An arginine on a helix of the target, a YCII-related domain-containing protein from Boseongicola, reaches both chains of the starting antibody Fv. Around it, the site spans charged and nonpolar residues on helices, strands and loops. All structures and binding effects here are computed, and none is measured.

Target sequence: MTRMISIARIDPSKKREDWIAEHDAKFGQYATIAGAFAHPEDKNQIAVVMNVTDLDGLRAASRSADGDTFMRERGFIEQLDYFLEA

Starting design: VH: QVQLQQPGAELVKPGASVKLSCKASGYTFTDYRMHWVKQRPGRGLEWIGRIRTYDGNTKYNEKFKSKATLTVDKPSSTAYMQLSSLTSEDSAVYYCARNLGPIMAGVGYWGQGTTLTVSS VL: QAVVTQESALTTSPGETVTLTCRSSTGVDLRLIDVNWVQEKPDHLFTGLIGGTSNRIPGVPARFSGSLIGDKAALTITGAQTEDEAIYFCALSSFRRWVFGGGTKLTVL

Computed backbone of the complex, before any changes:
């Protein structure tokens, strides 16, 4: 298991109240969300900490047509950067 | 179903500017990024840059930062690339290409390309 | 500055399995970037095959697959067909930039 920080541009109007639980139901076999952080000035930016157990699986699932649709419907516009635990 | 329509050819004089168009159809234009790629005859492909159609944010290959300007017109679902101060080195085929999704950086759908000839 | 290296040419026969490879001169960890594969057929006809290293683009035949093998990215054509004769480019893509390989000319006899 390793930690990952993902930084993304989002549409907050599409964010669902249970979005962490939905993420973990969808992708949880590969990674679970450990925390989320708001940008202090840009409401269209979020940082998420994940516990990753299968990075290759996470990458494949998130890049699939089904994973793409899941994220777009929930306001995920673009991944801006990510970092892995050193 | 996803289609990116580009003019087939453009002929321009050295020192001029040109604005190449890429009209998208078959998908929601603002959901994806548009990339531009240069191919010279008998040579490889060079990435010029990309534009996020949602808000107009751009990233450029440093080599092209002073040469290319990327824009979009959302109502017409059209991406543009302007090339300035044209020289013979700018003669090439230019493609627009759409990315695959929010995370996936790669491009899957390509226009047919515009052949730009810079000649006196 | 990074150079992306591909085989310049490969020859295969209908029904055979062929693997094309792609690697970076900088030794970047390919697990951390996206590798794309595109096919160029005559008259500059580009078709995307694989995105995100292993994700087949909708409509692409199942005989095309993408993977990582050691320090290289690979495009495997399982049961090559005569219409697969083309030039295949890989691209290493990240948030900030893209670098294309020089392309592999695949001949199918």
């Amino acid at each position: 298991m390793t930690r990952m920080i993902s930084i993304a541009r989002i549409d907050p109007s599409k964010k669902r109240e249970d979005w962490i639980a939905e993420h973990d139901a969808k992708f949880g076999q590969y990674a679970t969300i450990a925390g989320a952080f708001a940008h202090p000035e840009d409401k269209n930016q979020i940082a998420v900490v994940m516990n990753v157990t299968d990075l290759d699986g996470l990458r494949a699932a998130s890049r699939s047509a089904d994973g793409d649709t899941f994220m777009r419907e929930r306001g995920f516009i673009e991944q801006l950067d990510y970092f892995l635990e050193a | 179903q996803v289609q990116l329509q580009q003019p087939g050819a453009e002929l321009v004089k050295p020192g001029a500017s040109v604005k190449l168009s890429c009209k998208a159809s078959g998908y929601t234009f603002t959901d994806y990024r548009m990339h531009w790629v240069k191919q010279r005859p008998g040579r490889g492909l060079e990435w010029i840059g990309r534009i996020r159609t949602y808000d107009g944010n751009t990233k450029y290959n440093e080599k092209f930062k002073s040469k290319a300007t990327l824009t979009v017109d959302k109502p017409s679902s059209t991406a543009y690339m302007q090339l300035s101060s044209l020289t013979s080195e700018d003669s090439a085929v230019y493609y627009c290409a759409r990315n695959l999704g929010p995370i996936m950086a790669g491009v899957g759908y390509w226009g047919q390309g515009t052949t730009l000839t810079v000649s006196s | 500055q990074a150079v992306v290296t591909q085989e310049s040419a490969l020859t295969t026969s209908p029904g055979e399995t062929v693997t094309l490879t792609c690697r970076s001169s900088t030794g970047v960890d390919l697990r951390l970037i996206d590798v794309n594969w595109v096919q160029e057929k005559p008259d500059h006809l580009f078709t995307g095959l694989i995105g995100g290293t292993s994700n087949r683009i909708p409509g692409v035949p199942a005989r095309f697959s993408g993977s990582l093998i050691g320090d290289k990215a690979a495009l495997t054509i399982t049961g090559a067909q005569t219409e697969d004769e083309a030039i295949y480019f890989c691209a290493l893509s990240s948030f900030r930039r893209w670098v294309f390989g020089g392309g592999t000319k695949l001949t199918v006899l």

Numbering is sequential along each chain. Binder residues are marked heavy-chain or light-chain, and unmarked residues are the target's. Each candidate is built on the baseline, the best design so far, and compared with it.

Q: Heavy-chain R50 and D55 form salt bridges with E78 and R9, and heavy-chain I103 lies against R63, M71, F76 and Q79. Would a candidate with heavy-chain R50→E, D55→S and I103→L bind less well?

A: No, it is predicted to bind about as well, so the baseline stays. Both bridges go, and the leucine trades F76 for S62. Other heavy-chain arginines still pair with E78, which may soften the loss.

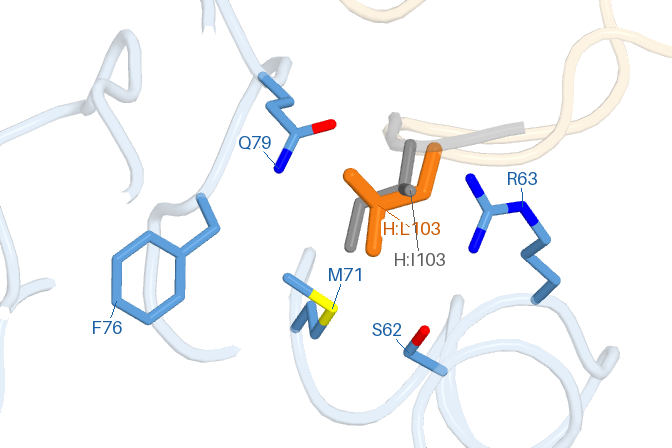
Heavy-chain I103→L near S62, R63, M71, F76 and Q79, with the old side chain gray, the new one orange and target residues blue. Dashes in these pictures mark polar contacts in a single prediction; some don't hold up in repeat predictions, and the text doesn't count them.

Q: Heavy-chain R52 pairs with E78 but sits near the like-charged R9. Light-chain I33 makes a backbone hydrogen bond to R59, and light-chain S54 has no lasting contact. Do heavy-chain R52→N and light-chain I33→V and S54→D improve binding?

A: No, predicted binding stays roughly where it is, and the edits are dropped. The asparagine hydrogen-bonds to E78, the valine keeps the backbone bond, and the aspartate finds no partner. Relief from repulsion may offset the lost salt bridge.

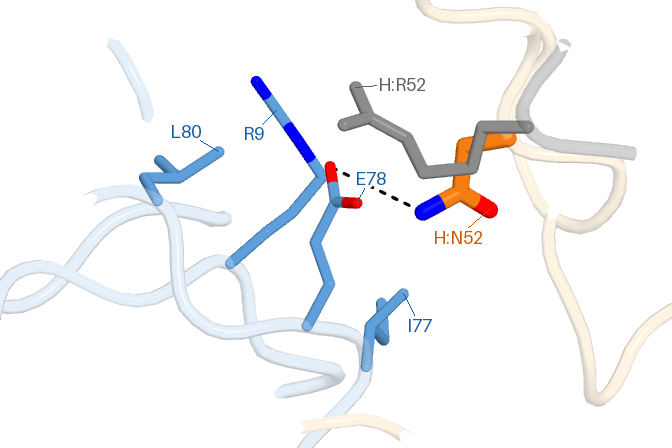
Heavy-chain R52→N near R9, I77, E78 and L80.

Q: Light-chain N55 rests against R63. Assess whether light-chain N55→L damages binding.

A: It doesn't; modelled binding is stable, and the baseline stands. Leucine also rests against R63, suggesting that this contact needs no polar group.

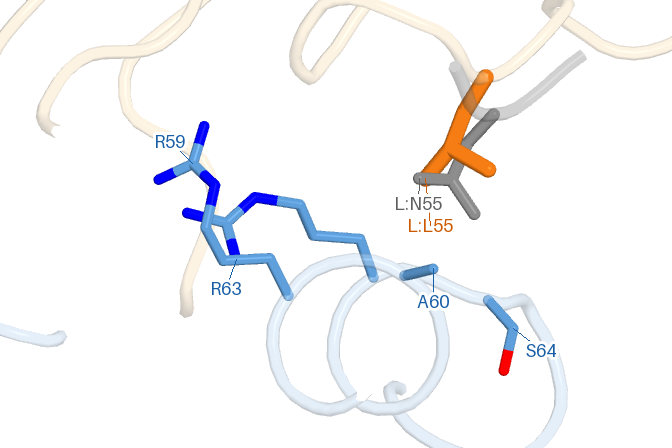
Light-chain N55→L near R59, A60, R63 and S64.

Q: Heavy-chain R50 and R52 both pair with E78, and light-chain F95 touches L80. Does a candidate with heavy-chain R50→K and R52→W and light-chain F95→N lose or gain affinity?

A: Neither is predicted, so nothing carries forward. Lysine keeps its salt bridge, and asparagine still touches L80. Tryptophan lies across R9, E78 and L80 and hydrogen-bonds to E78, perhaps making up for the missing charge.

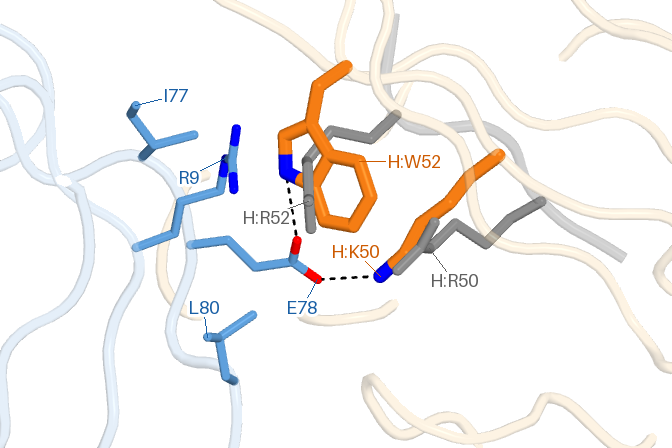
Heavy-chain R52→W and R50→K near R9, I77, E78 and L80.

Q: Light-chain R31 hydrogen-bonds to R59 through its backbone. Would light-chain R31→L bind less well?

A: No, it is expected to bind about as well, and the baseline holds. The leucine only grazes R59, so the original contact seems to add little.

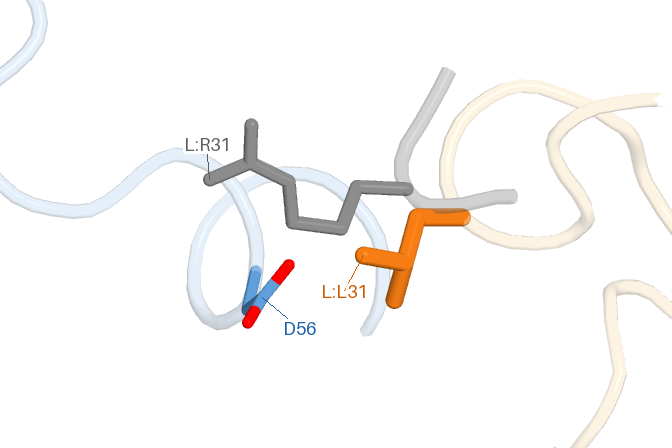
Light-chain R31→L near D56.

Q: Heavy-chain Y32 brushes D68 and R72, light-chain T53 brushes R59, and light-chain N55 rests against R63. Do heavy-chain Y32→T and light-chain T53→E and N55→E make the binder stick better?

A: No, they make predicted binding worse and are discarded. Glutamates near arginines look attractive, but the candidate has no reliable modelled placement, so contacts cannot explain the loss or single out an edit.

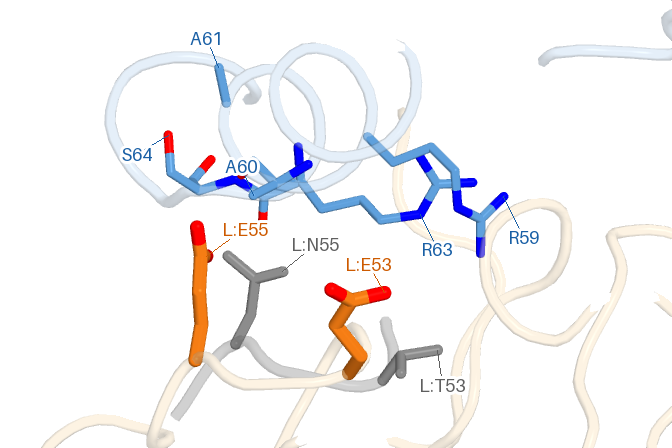
Light-chain N55→E and T53→E, laid onto the baseline's pose, near R59, A60, R63 and S64.

Q: Heavy-chain D31 pairs with R72, heavy-chain G101 skims D68, and light-chain F95 touches L80. Assess whether heavy-chain D31→L and G101→R with light-chain F95→Y damage binding.

A: They don't; computed binding is stable, and the baseline remains. Leucine meets R72 without a salt bridge. Arginine hydrogen-bonds to the R63 backbone and touches S64, A65 and D68, while tyrosine spreads from Q79 to Y82. Heavy-chain P102 loses D68 and F76, so gains and losses may cancel.

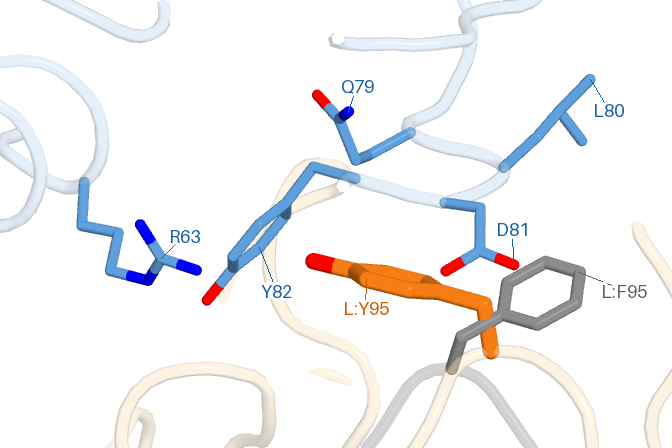
Light-chain F95→Y near R63, Q79, L80, D81 and Y82.

Q: Heavy-chain Y54 leans on I77, light-chain G52 just reaches R63, and light-chain F95 touches L80. Is affinity lost or gained with heavy-chain Y54→W and light-chain G52→Q and F95→T?

A: The prediction is a loss, so the edits are set aside. No dependable binding arrangement emerges. Added bulk at the tyrosine or glycine could crowd the interface, but the cause is unresolved.

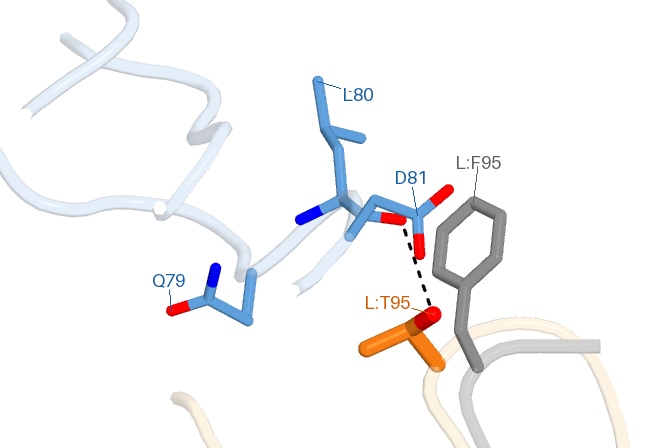
Light-chain F95→T near Q79, L80 and D81.

Q: Heavy-chain G101 skims D68. Would heavy-chain G101→K bind less well?

A: No, about as well in the prediction, leaving the baseline unchanged. Like the earlier arginine, lysine hydrogen-bonds to the R63 backbone without forming a salt bridge to D68. Heavy-chain R50 loses its bridge to E78, possibly offsetting the new bond.

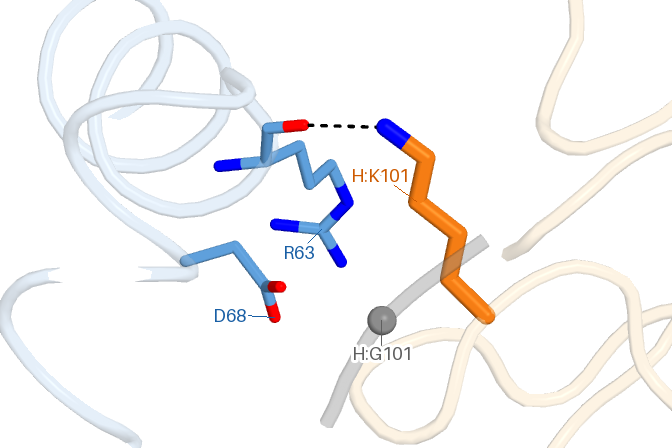
Heavy-chain G101→K near R63 and D68.

Q: Light-chain F95 touches L80. I would appreciate your view: does light-chain F95→L improve binding?

A: No, modelled binding hardly moves, and the edit is not kept. Leucine settles against D81 and Y82 instead, so this strand apparently does not require an aromatic partner.

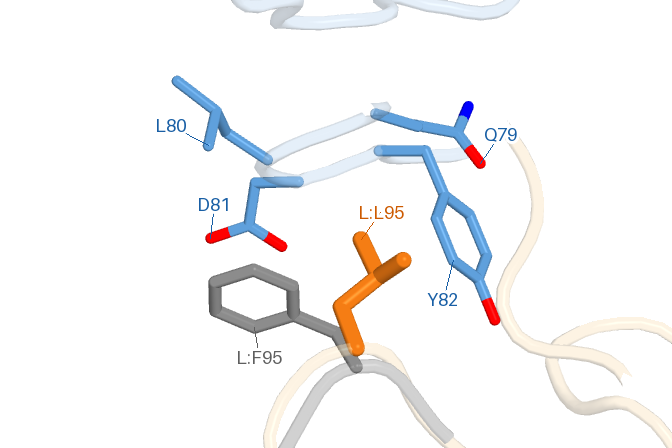
Light-chain F95→L near Q79, L80, D81 and Y82.

Q: Heavy-chain Y32 brushes D68 and R72. Assess whether heavy-chain Y32→R damages binding.

A: It doesn't; predicted binding holds steady, and so does the baseline. The arginine forms a salt bridge with D68 but also approaches R72. Attraction and repulsion plausibly balance.

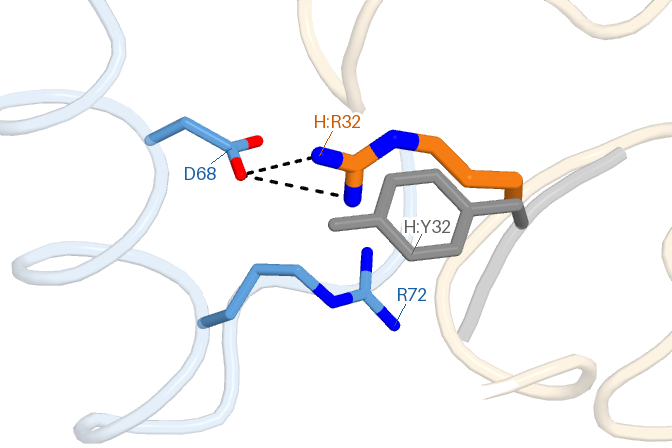
Heavy-chain Y32→R near D68 and R72.

Q: Light-chain S54 has no lasting target contact. Does light-chain S54→G lose or gain affinity?

A: It gains predicted affinity and becomes the baseline. Glycine has no steady contact either, though heavy-chain Y32 now rests on R72 and heavy-chain R52 on R9. Glycine permits backbone shapes that serine and aspartate disfavor, which might ease the fit, but local contacts do not explain the gain.

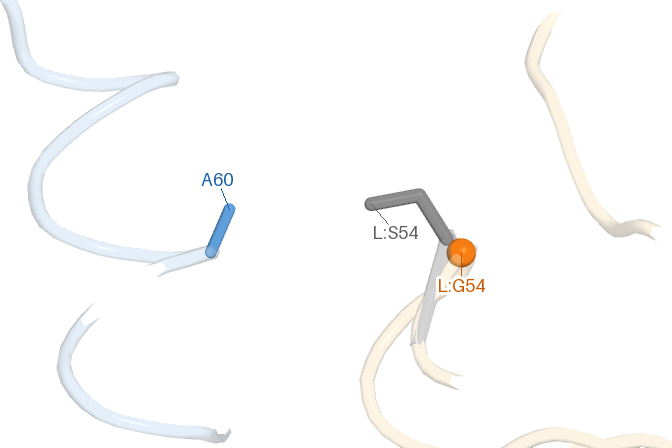
Light-chain S54→G near A60.

Q: Light-chain D34 forms salt bridges with R59 and R63. Would light-chain D34→S bind less well?

A: Yes, far less well by prediction, so the aspartate stays. The candidate cannot be placed on the target with confidence. Serine is shorter and uncharged, and probably leaves these neighboring arginines without the negative partner they share.

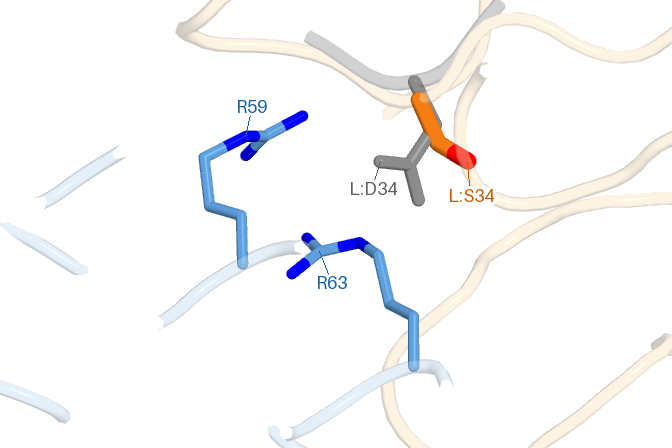
Light-chain D34→S, laid onto the baseline's pose, near R59 and R63.

Q: Heavy-chain R50 pairs with E78, heavy-chain I103 lies against R63, M71, F76 and Q79, and light-chain G52 just reaches R63. Do heavy-chain R50→K and I103→M with light-chain G52→W improve binding?

A: No, computed binding is far worse, and the edits are dropped. No trustworthy pose results. The lysine appears in an earlier neutral candidate, whereas both candidates that enlarge light-chain G52 fare poorly. Crowding near R63 is therefore a suspect, though that edit is never tested alone.

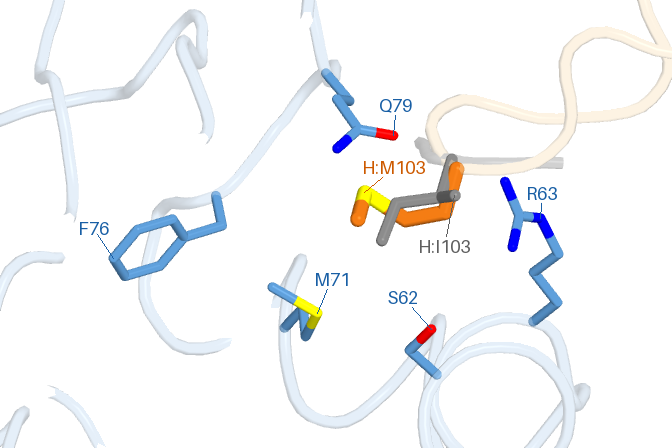
Heavy-chain I103→M near S62, R63, M71, F76 and Q79.

Q: Heavy-chain P102 touches D68, R72 and F76, and its backbone hydrogen-bonds to that of Q79. Assess whether heavy-chain P102→V damages binding.

A: It doesn't; predicted binding improves, and this is the new baseline. Valine keeps the Q79 bond, adds a backbone hydrogen bond to D68, and nestles among M71, R72, F76, I77 and E78. Unlike proline, it has a backbone NH to donate. That and its branched nonpolar side chain likely explain the gain, even though heavy-chain R50 loses its bridge to E78.

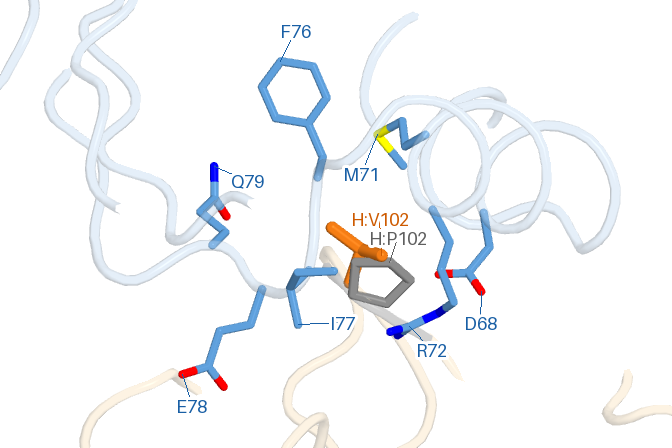
Heavy-chain P102→V among D68, M71, R72, F76, I77, E78 and Q79.

Q: Heavy-chain D31 pairs with R72 and touches I77, heavy-chain Y32 rests on and hydrogen-bonds to R72, and heavy-chain M104 touches R63. Could you tell me whether heavy-chain D31→E, Y32→W and M104→A lose or gain affinity?

A: Together they gain modelled affinity, and all enter the baseline. The longer glutamate bridges K14 as well as R72, tryptophan lies against R72, and alanine still meets R63. Heavy-chain R50 regains E78, and heavy-chain R33 hydrogen-bonds to the I77 backbone. Better charge pairing may help, but no edit can be credited alone.

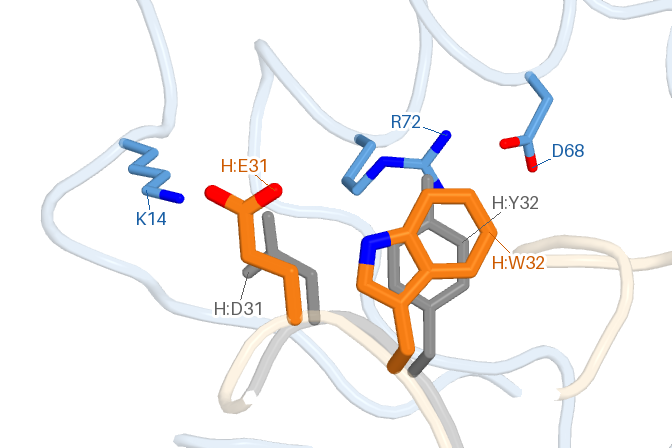
Heavy-chain D31→E and Y32→W near K14, D68 and R72, with the old binder laid onto the new pose.

Q: Heavy-chain W32 lies against R72, heavy-chain R33 pairs with E78 and bonds to the I77 backbone, and heavy-chain Y54 covers D11 and I77. Would heavy-chain W32→D, R33→V and Y54→V bind less well?

A: Yes, predicted binding is far weaker, and the baseline is retained. Aspartate gains a salt bridge with R72, but the valines keep almost no contact, and heavy-chain E31 loses K14. One new bridge apparently cannot repay what these smaller side chains give up.

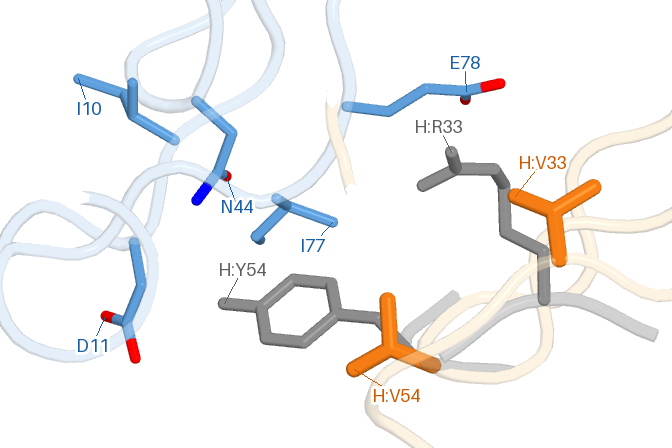
Heavy-chain Y54→V and R33→V near I10, D11, N44, I77 and E78.

Q: Heavy-chain W32 lies against R72, heavy-chain D55 pairs with R9, and heavy-chain A105 has no lasting contact. Do heavy-chain W32→F, D55→F and A105→H make the binder stick better?

A: No, they worsen expected binding and are not kept. The phenylalanines touch R72 and R9, and histidine grazes R63. The bridges to R9 and K14 vanish, as does the heavy-chain R33 bond to I77. These losses may add up, since heavy-chain D55 is replaced without a net cost in the first candidate.

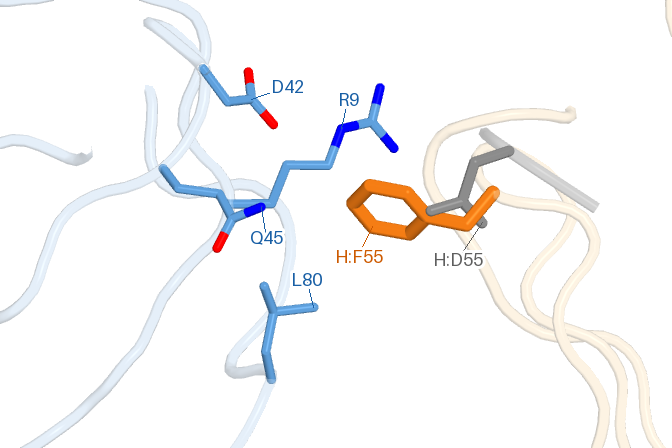
Heavy-chain D55→F near R9, D42, Q45 and L80, with the old binder laid onto the new pose.

The best design overall carries light-chain S54→G and heavy-chain P102→V, D31→E, Y32→W and M104→A. It is predicted to bind far better than the start, with a confidently modelled interface.

Final design: VH: QVQLQQPGAELVKPGASVKLSCKASGYTFTEWRMHWVKQRPGRGLEWIGRIRTYDGNTKYNEKFKSKATLTVDKPSSTAYMQLSSLTSEDSAVYYCARNLGVIAAGVGYWGQGTTLTVSS VL: QAVVTQESALTTSPGETVTLTCRSSTGVDLRLIDVNWVQEKPDHLFTGLIGGTGNRIPGVPARFSGSLIGDKAALTITGAQTEDEAIYFCALSSFRRWVFGGGTKLTVL

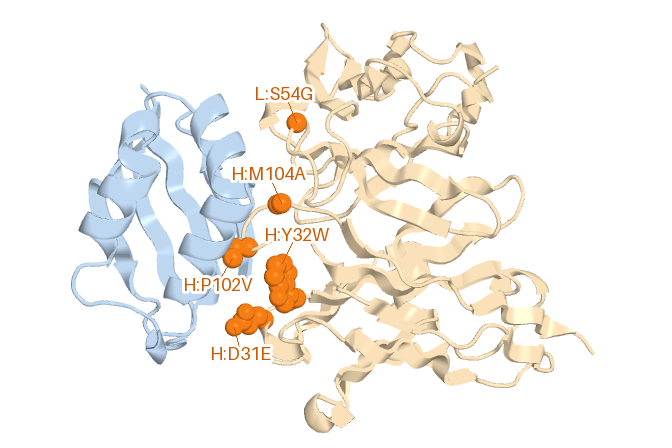
The final complex, with the target pale blue, the binder pale orange and side chains that differ from the start as orange spheres.

Against this target, the predictions favor an acid at light-chain 34, shared by R59 and R63, and valine at heavy-chain 102, fitting beside M71 and F76 while its backbone bonds to D68 and Q79. A branched nonpolar residue at heavy-chain 103 sits next to it, and glycine at light-chain 54 seems to help indirectly. With evidence only from grouped edits, they also favor heavy-chain E31 reaching K14 and R72, W32 against R72, R33 facing E78 and Y54 over I77. Light-chain 31, 55 and 95 and heavy-chain 101 tolerate some substitutions without predicted gain.

The predictions argue most clearly against removing the charge of light-chain D34. More tentatively, they disfavor enlarging light-chain G52, shrinking heavy-chain R33 and Y54 together, and adding a salt bridge at the expense of existing contacts.